User: What is the target?

Model: It is a ribbon-helix-helix domain-containing protein from Pseudomonadota, possibly one domain of a longer chain.

User: Here are the sequences.

Target: MCQIFASTDPELFAPVTRSVRIAGVVTSVRLEAMFWSRLDEIAASQQMPTGRFLSVLYDEVVELRGEIGNFASLLRVICCRHAETSAAAAGRRMLDSSAA

Starting minibinder, 93 residues: DEIDIDFQAYEDEENNRLIIYITDINGNRYRGIIKYKDLPDSLYDLFVGDEAVTIEVIEYEHKDDYLKIKFRIKGESEYITLEIKDDESQFRQ

This is the structural model for those sequences.
């Protein structure tokens, strides 16, 4: 059990910094590489470049909740929620297909 | 591993300049002021653009009156040094 997790490819959690325009200010955002890959996928599904997606997301969260305490934490959670939704959708396709 | 610093860049269009704040791992904040004419064209997307730009910070050096950061835009071969010292801030290649 522990060896499966301990052998996780270090490139997946290598920190990556991108500049992103947040609330009109160009801001550095540091996330593990795996999360950036997921955010790129989510942004593509919304037909937006990642930078624009993050800017829009920030504005929408502030509009709904008045503030954001930790944007990086929110982004990681969104990536996890997206992975859960994608896994659920993939499971349905496997059950519906003769290959399942 | 990547050096843990954060930055924010504000456009001061009235005065044709960019104001950059850098926060180090200890929470110390440094302010740099760079006129648009002194901003290399290759760095516009990083500090002025709307697209996410990946950077790699290689070195970080702090002294009493300035901060020096060596970095590269991912995919580019040249490293750029940013020296933060208020209105004497500058980029060097």
């Amino acid at each position: 059990m522990c060896q499966i997790f301990a052998s996780t490819d270090p490139e997946l959690f290598a920190p990556v910094t991108r500049s992103v325009r947040i609330a009109g200010v160009v801001t550095s955002v540091r996330l593990e590489a795996m999360f950036w890959s997921r955010l790129d996928e989510i942004a593509a599904s919304q037909q937006m470049p990642t930078g624009r997606f993050l800017s829009v997301l920030y504005d929408e969260v502030v509009e709904l909740r008045g503030e954001i305490g930790n944007f990086a934490s929110l982004l990681r959670v969104i990536c996890c929620r997206h992975a859960e939704t994608s896994a659920a959708a993939a499971g349905r396709r496997m059950l519906d297909s003769s290959a399942a | 591993d990547e050096i843990d610093i954060d930055f924010q860049a504000y456009e001061d269009e009235e005065n044709n300049r960019l104001i950059i704040y850098i926060t180090d791992i200890n929470g110390n904040r440094y302010r740099g002021i760079i006129k648009y004419k002194d901003l290399p064209d290759s760095l516009y997307d990083l500090f002025v653009g709307d697209e996410a730009v990946t950077i790699e910070v290689i070195e970080y050096e702090h002294k009493d009156d300035y901060l020096k950061i060596k970095f590269r835009i991912k995919g580019e071969s040249e490293y750029i040094t940013l020296e933060i010292k208020d209105d004497e801030s500058q980029f060097r290649q």

Where is the site?

Model: It covers the target's strand residues P15 to R21 and V25 to R30, plus P49 to R52, where a loop enters a helix. Structures and mutation effects alike are computed by structure prediction, not measured. Every mutation is in the binder, and each variant is made from and compared with the template, the best design so far.

User: Is F7T with A9L, in the first strand, harmful or helpful?

Model: Very harmful, the prediction says. In the template, F7 rests against target S19 and S28, and the backbones of F7 and A9 pair with target S28 and V26. The variant has no reliable placement, and this pair alone cannot show which mutation is responsible.

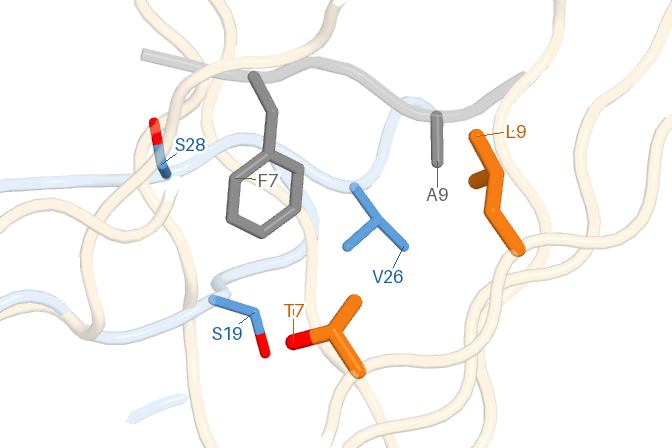
F7T and A9L overlaid on the template's pose near target S19, V26 and S28, with old side chains gray, new ones orange and target residues blue. Each close-up shows one of several predicted models, with close polar atoms joined by dashes; the discussion ignores those that don't recur across predictions.

User: Would the D6H variant bind less well than the template?

Model: No, it is predicted to bind better. D6, in the first strand, forms a salt bridge with target R30. Histidine instead hydrogen-bonds to target T27 and the backbone of S28, while binder D4 keeps its bridge to R30 and lies closer against it. Gripping the strand may be worth more here than another charge pair. D6H joins the template.

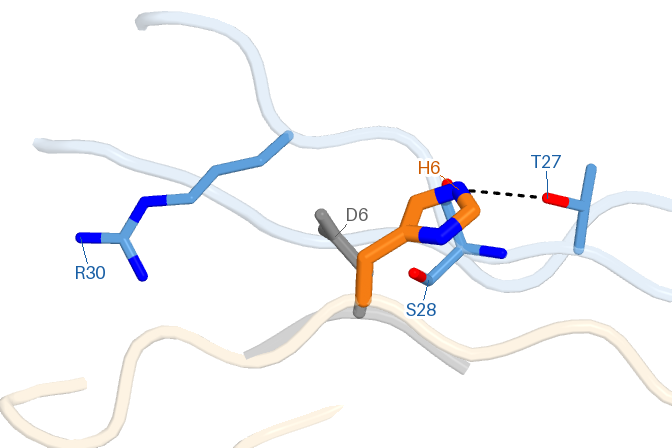
D6H with target T27, S28 and R30.

User: Is the loop pair E51H and A52G a gain or a loss?

Model: A predicted loss. E51 only grazes the target, and histidine finds no lasting contact. A52 nestles against target R18 and T50, whereas glycine merely brushes S19. Losing the methyl group and loosening the loop could explain it, but the mutations are not separated.

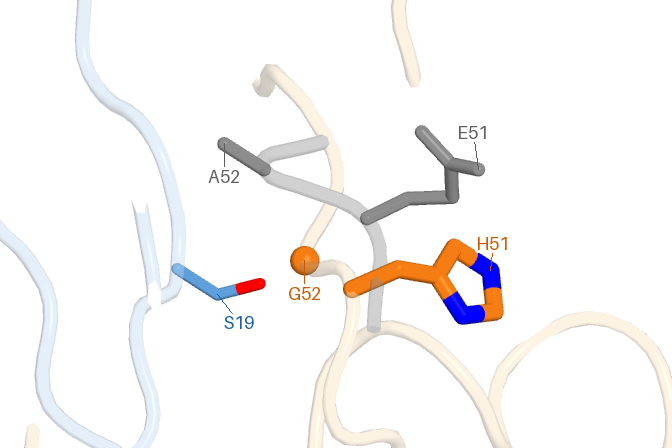
A52G and E51H near target S19, with the old binder laid onto the new pose.

User: Is F7G expected to increase affinity?

Model: No, a large decrease is expected. F7 lies against target S19, T27 and S28, and with glycine no dependable pose emerges. Removing the ring probably leaves a hollow, and glycine's flexibility may also weaken the strand pairing.

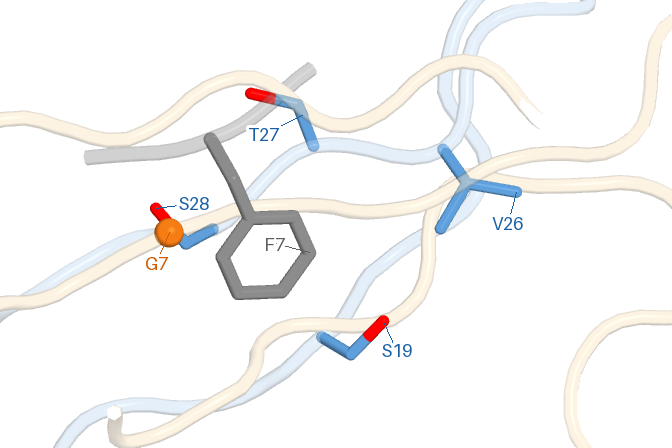
F7G overlaid on the template's pose, with target S19, V26, T27 and S28.

User: Is T54D harmful or helpful?

Model: Very harmful, as modelled. T54, in the fourth strand, hydrogen-bonds to target R18. Aspartate might seem a natural partner for arginine, yet the complex becomes uncertain. It favors strands much less than threonine does, which may disturb the backbone pairing on either side.

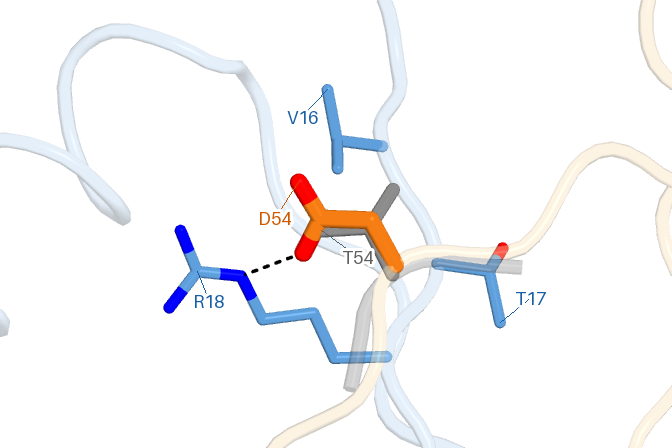
T54D with target V16, T17 and R18.

User: Would D4H bind less well than the template?

Model: Yes, far less well by prediction. D4, in the opening loop, lies against target R30 and forms a salt bridge with it. The variant has no trustworthy pose, plausibly because a mostly neutral histidine cannot replace that charge.

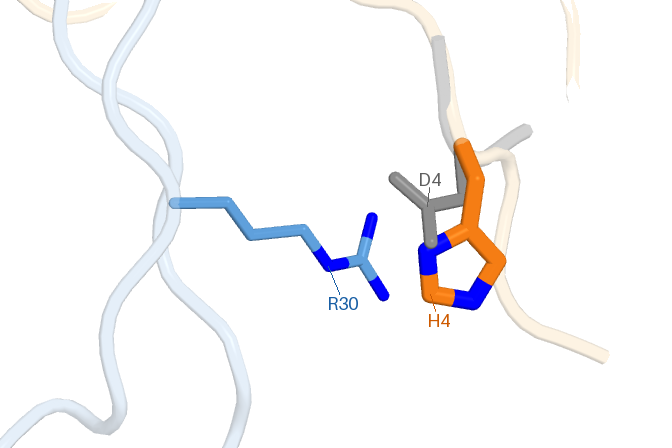
D4H overlaid on the template's pose beside target R30.

User: Is E51K with I55V a gain or a loss?

Model: A large computed loss. Lysine skims the target much as E51 does, and valine keeps the backbone pairing and side-chain contact that I55 has with target T17. However, binder D50 loses its hold on target P49, G51 and R52. A positive charge near this arginine-rich surface may displace the loop, though I55V could contribute.

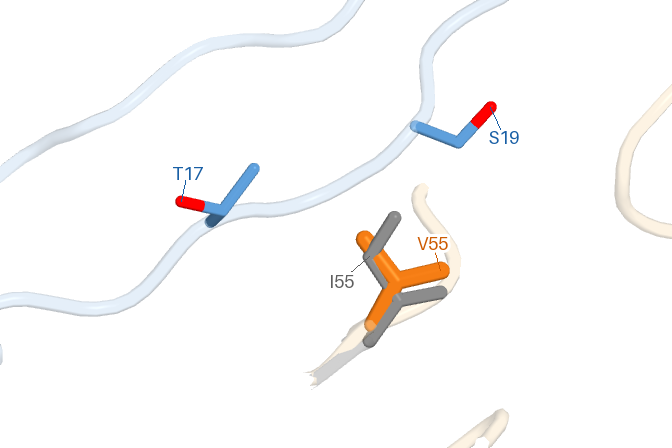
I55V with target T17 and S19.

User: Are D1E and F47I together expected to increase affinity?

Model: No, a large decrease is expected. Position 1 has no stable contact either way. In the first helix, isoleucine keeps F47's contact with target V26 and its backbone hydrogen bond to R21. Elsewhere, binder H6 and F7 lose hydrogen bonds to target T27, and binder D50 leaves target P49. The altered shape at 47 is the likelier cause, but it is not isolated.

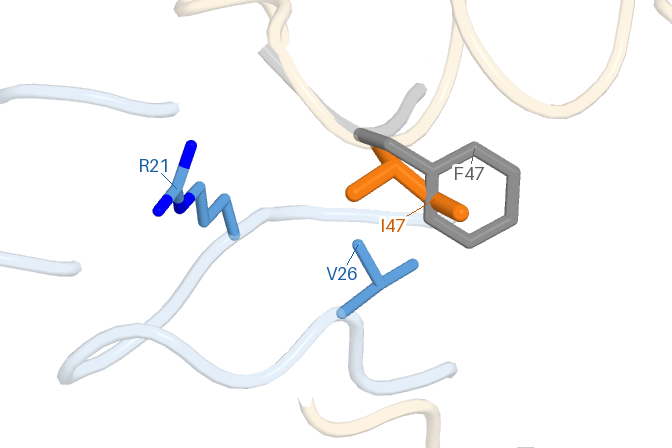
F47I with target R21 and V26.

User: Is A9L alone harmful or helpful?

Model: Helpful, according to the prediction. Alanine offers target V26 only backbone pairing. Leucine keeps that and adds a hydrophobic contact with the valine, which binder L46 now meets too. Binder E2 also gains a salt bridge to target R30. This points to F7T as the trouble in the first variant, although that one also lacked H6. A9L is carried forward.

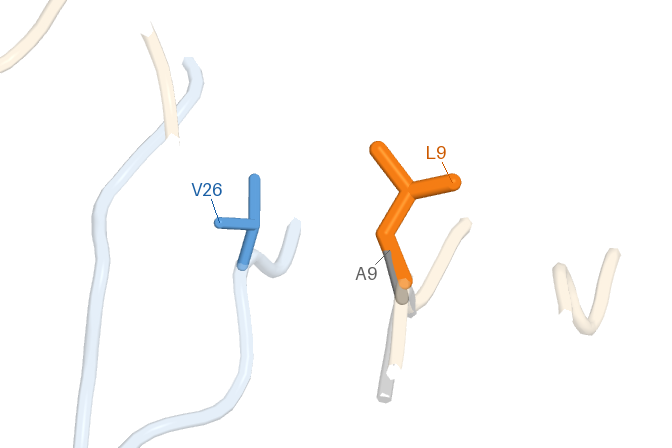
A9L with target V26.

User: Would I3Y bind less well than the template?

Model: Yes, less well in the model. I3, in the opening loop, hardly reaches target R30. With tyrosine there is a backbone hydrogen bond to R30, but binder E2 loses its salt bridge to that arginine, which may be a poor trade.

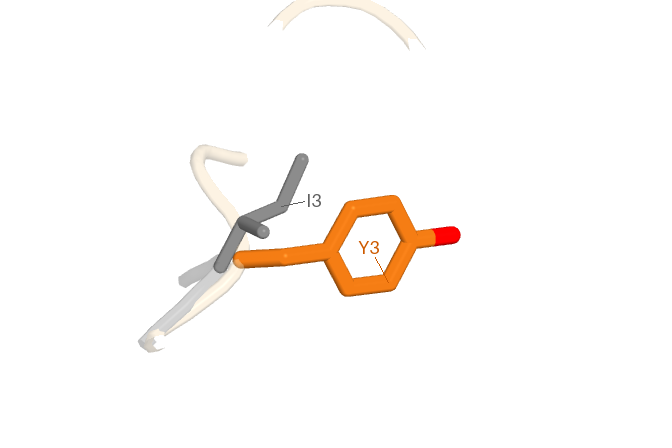
I3Y, with no target residue close enough to be drawn.

User: Is H6L with D50L a gain or a loss?

Model: A heavy predicted loss. H6 hydrogen-bonds to target T27 and S28. Binder D50, in a loop, forms a salt bridge with target R21, lies against P49 and R52, and bonds backbone to backbone with G51 and R52. The variant cannot be placed with confidence. Leucine's side chain can supply neither hydrogen bonds nor charge, so either mutation could be responsible.

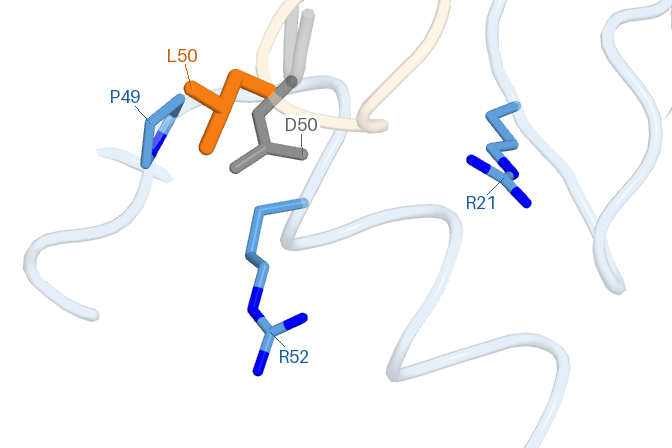
D50L with target R21, P49 and R52.

User: Are E2Q and V48F together expected to increase affinity?

Model: Yes, an increase is expected. V48, in the first helix, scarcely meets target R21. Phenylalanine lies against R21 and V26, with a backbone hydrogen bond to R21. Glutamine gives up E2's bridge to target R30 and only brushes P15. Binder F7 and F47 also settle against target S19, while binder L46 withdraws. The added aromatic surface plausibly drives the gain, though neither mutation is tested alone. Both enter the template.

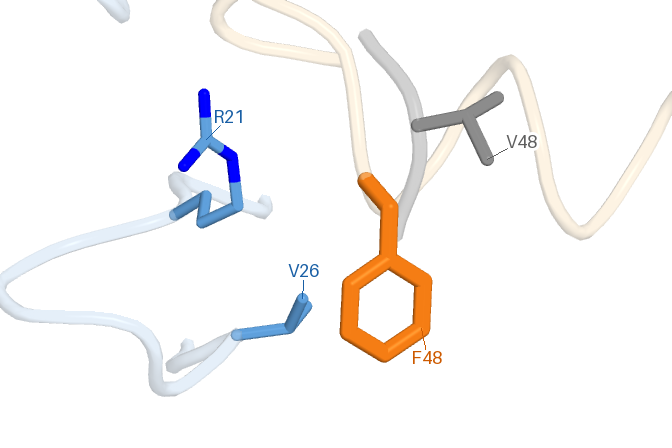
V48F with target R21 and V26.

User: Is E51M harmful or helpful?

Model: Very harmful, the model suggests. E51 makes only glancing contact with target S19, P49 and G51, yet methionine leaves no convincing pose. The contacts do not explain this. Every replacement tried here removes a negative charge, so attraction to the target's arginines may matter.

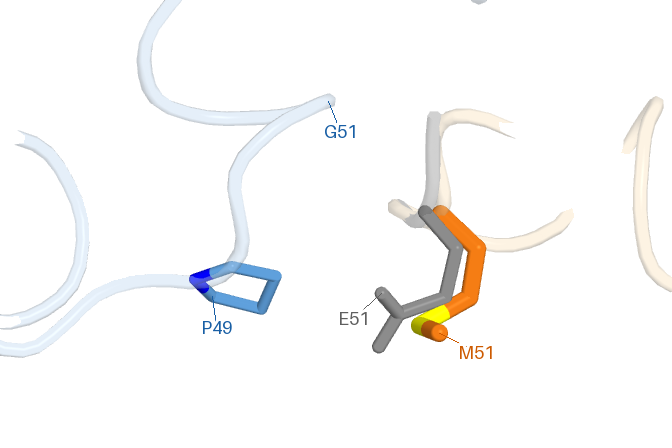
E51M with target P49 and G51.

User: Would F47N bind less well than the template?

Model: Yes, it is predicted to bind far less well. F47 covers target S19 and V26, and with asparagine the binder finds no settled position. A small polar group probably cannot fill the ring's space, and the poor result with isoleucine hints that shape matters as well as hydrophobicity.

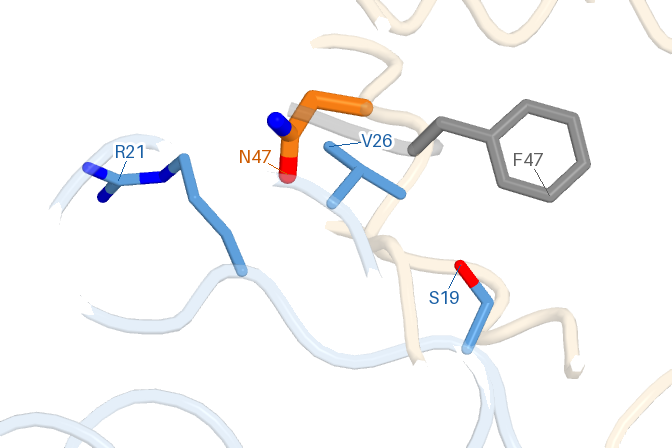
F47N overlaid on the template's pose, with target S19, R21 and V26.

User: Is F7I with I55M a gain or a loss?

Model: A large loss, as computed. Isoleucine at 7 retains a hydrogen bond to target S28, but not the ring's contacts with S19 and S28 or the backbone pairing. Methionine loses I55's pairing and contact with target T17 and just grazes S19. Both binder strands seem to loosen, so the blame cannot be assigned to one mutation.

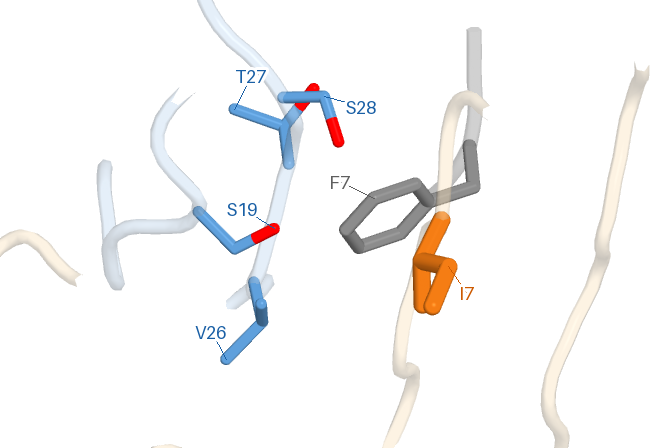
F7I with target S19, V26, T27 and S28.

User: Is L9Y expected to increase affinity?

Model: No, a sharp decrease is expected. Tyrosine keeps leucine's backbone pairing and contact with target V26, but binder F48 loses its grip on target R21, and binder F47 leaves target S19. The larger side chain may crowd those rings. Position 9 seems to suit something between alanine and tyrosine in size.

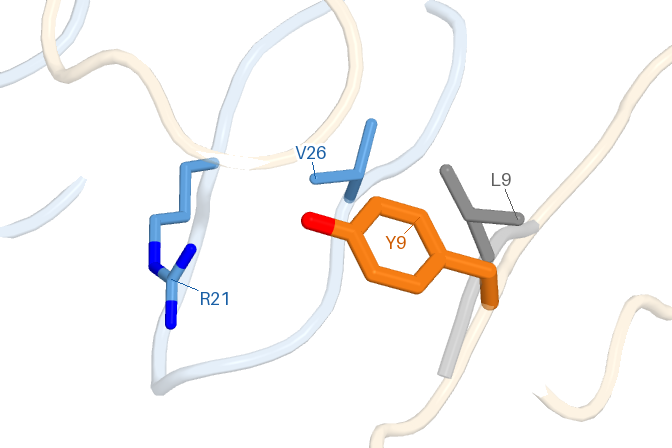
L9Y with target R21 and V26.

User: Is Q8E harmful or helpful?

Model: Very harmful, by prediction. Q8, in the first strand, leans against target V25, and glutamate leaves the pose unresolved. The two side chains are nearly the same shape, so the likely cost is placing a charge against a nonpolar residue.

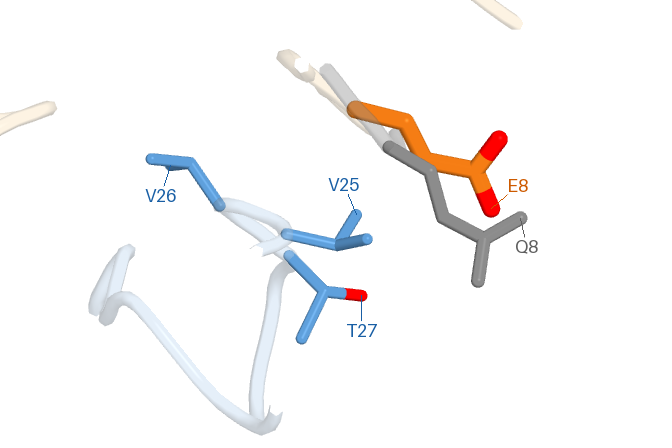
Q8E with target V25, V26 and T27.

User: Would Y10F with F47D bind less well than the template?

Model: Yes, far less well in the prediction. Y10, in the first strand, contacts target V25, and F47 contacts target S19 and V26. The variant has no credible placement. Given the asparagine result, a charge at 47 is the stronger suspect, but the effect of removing Y10's hydroxyl remains unknown.

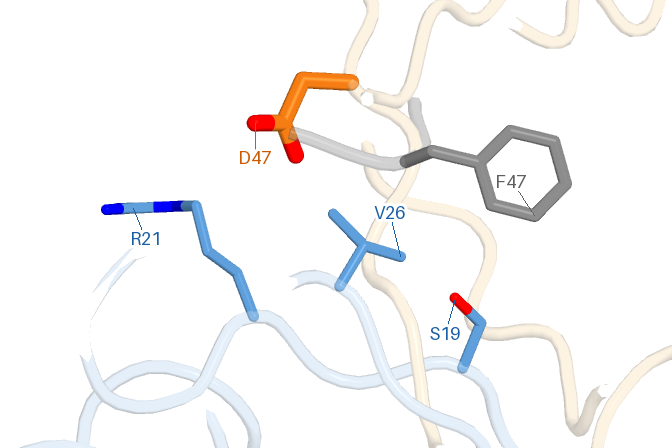
F47D overlaid on the template's pose, with target S19, R21 and V26.

User: Which design is best overall?

Model: The one carrying E2Q, D6H, A9L and V48F. It has a confidently modelled interface and is predicted to bind far better than the start.

Final sequence: DQIDIHFQLYEDEENNRLIIYITDINGNRYRGIIKYKDLPDSLYDLFFGDEAVTIEVIEYEHKDDYLKIKFRIKGESEYITLEIKDDESQFRQ

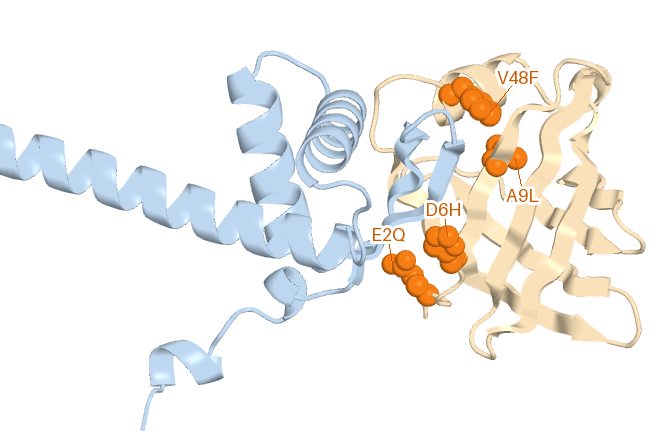
The whole final complex, with the target pale blue, the binder pale orange and side chains that differ from the start as orange spheres.

User: What does this target want from a binder?

Model: The predictions favor backbone pairing along both target strands: binder F7 and L9 with target S28 and V26, and binder V53 and I55 with target S19 and T17. Between them they favor hydrophobic cover for target S19 and V26, with phenylalanine at binder positions 7 and 47, leucine at 9, and probably phenylalanine at 48, which also reaches target R21.

Around that center, they favor binder D4 for target R30, H6 for target T27, neutral Q8 for target V25 and T54 for target R18. The loop does best with binder D50 bridging to target R21, beside E51 and A52, although only E51 is tested alone.

They argue against shrinking the rings at 7 and 47, putting tyrosine at 9, or removing the charge at 4 or 51. They also discourage adding acids simply because the target is rich in arginine: both Q8E and T54D fare much worse.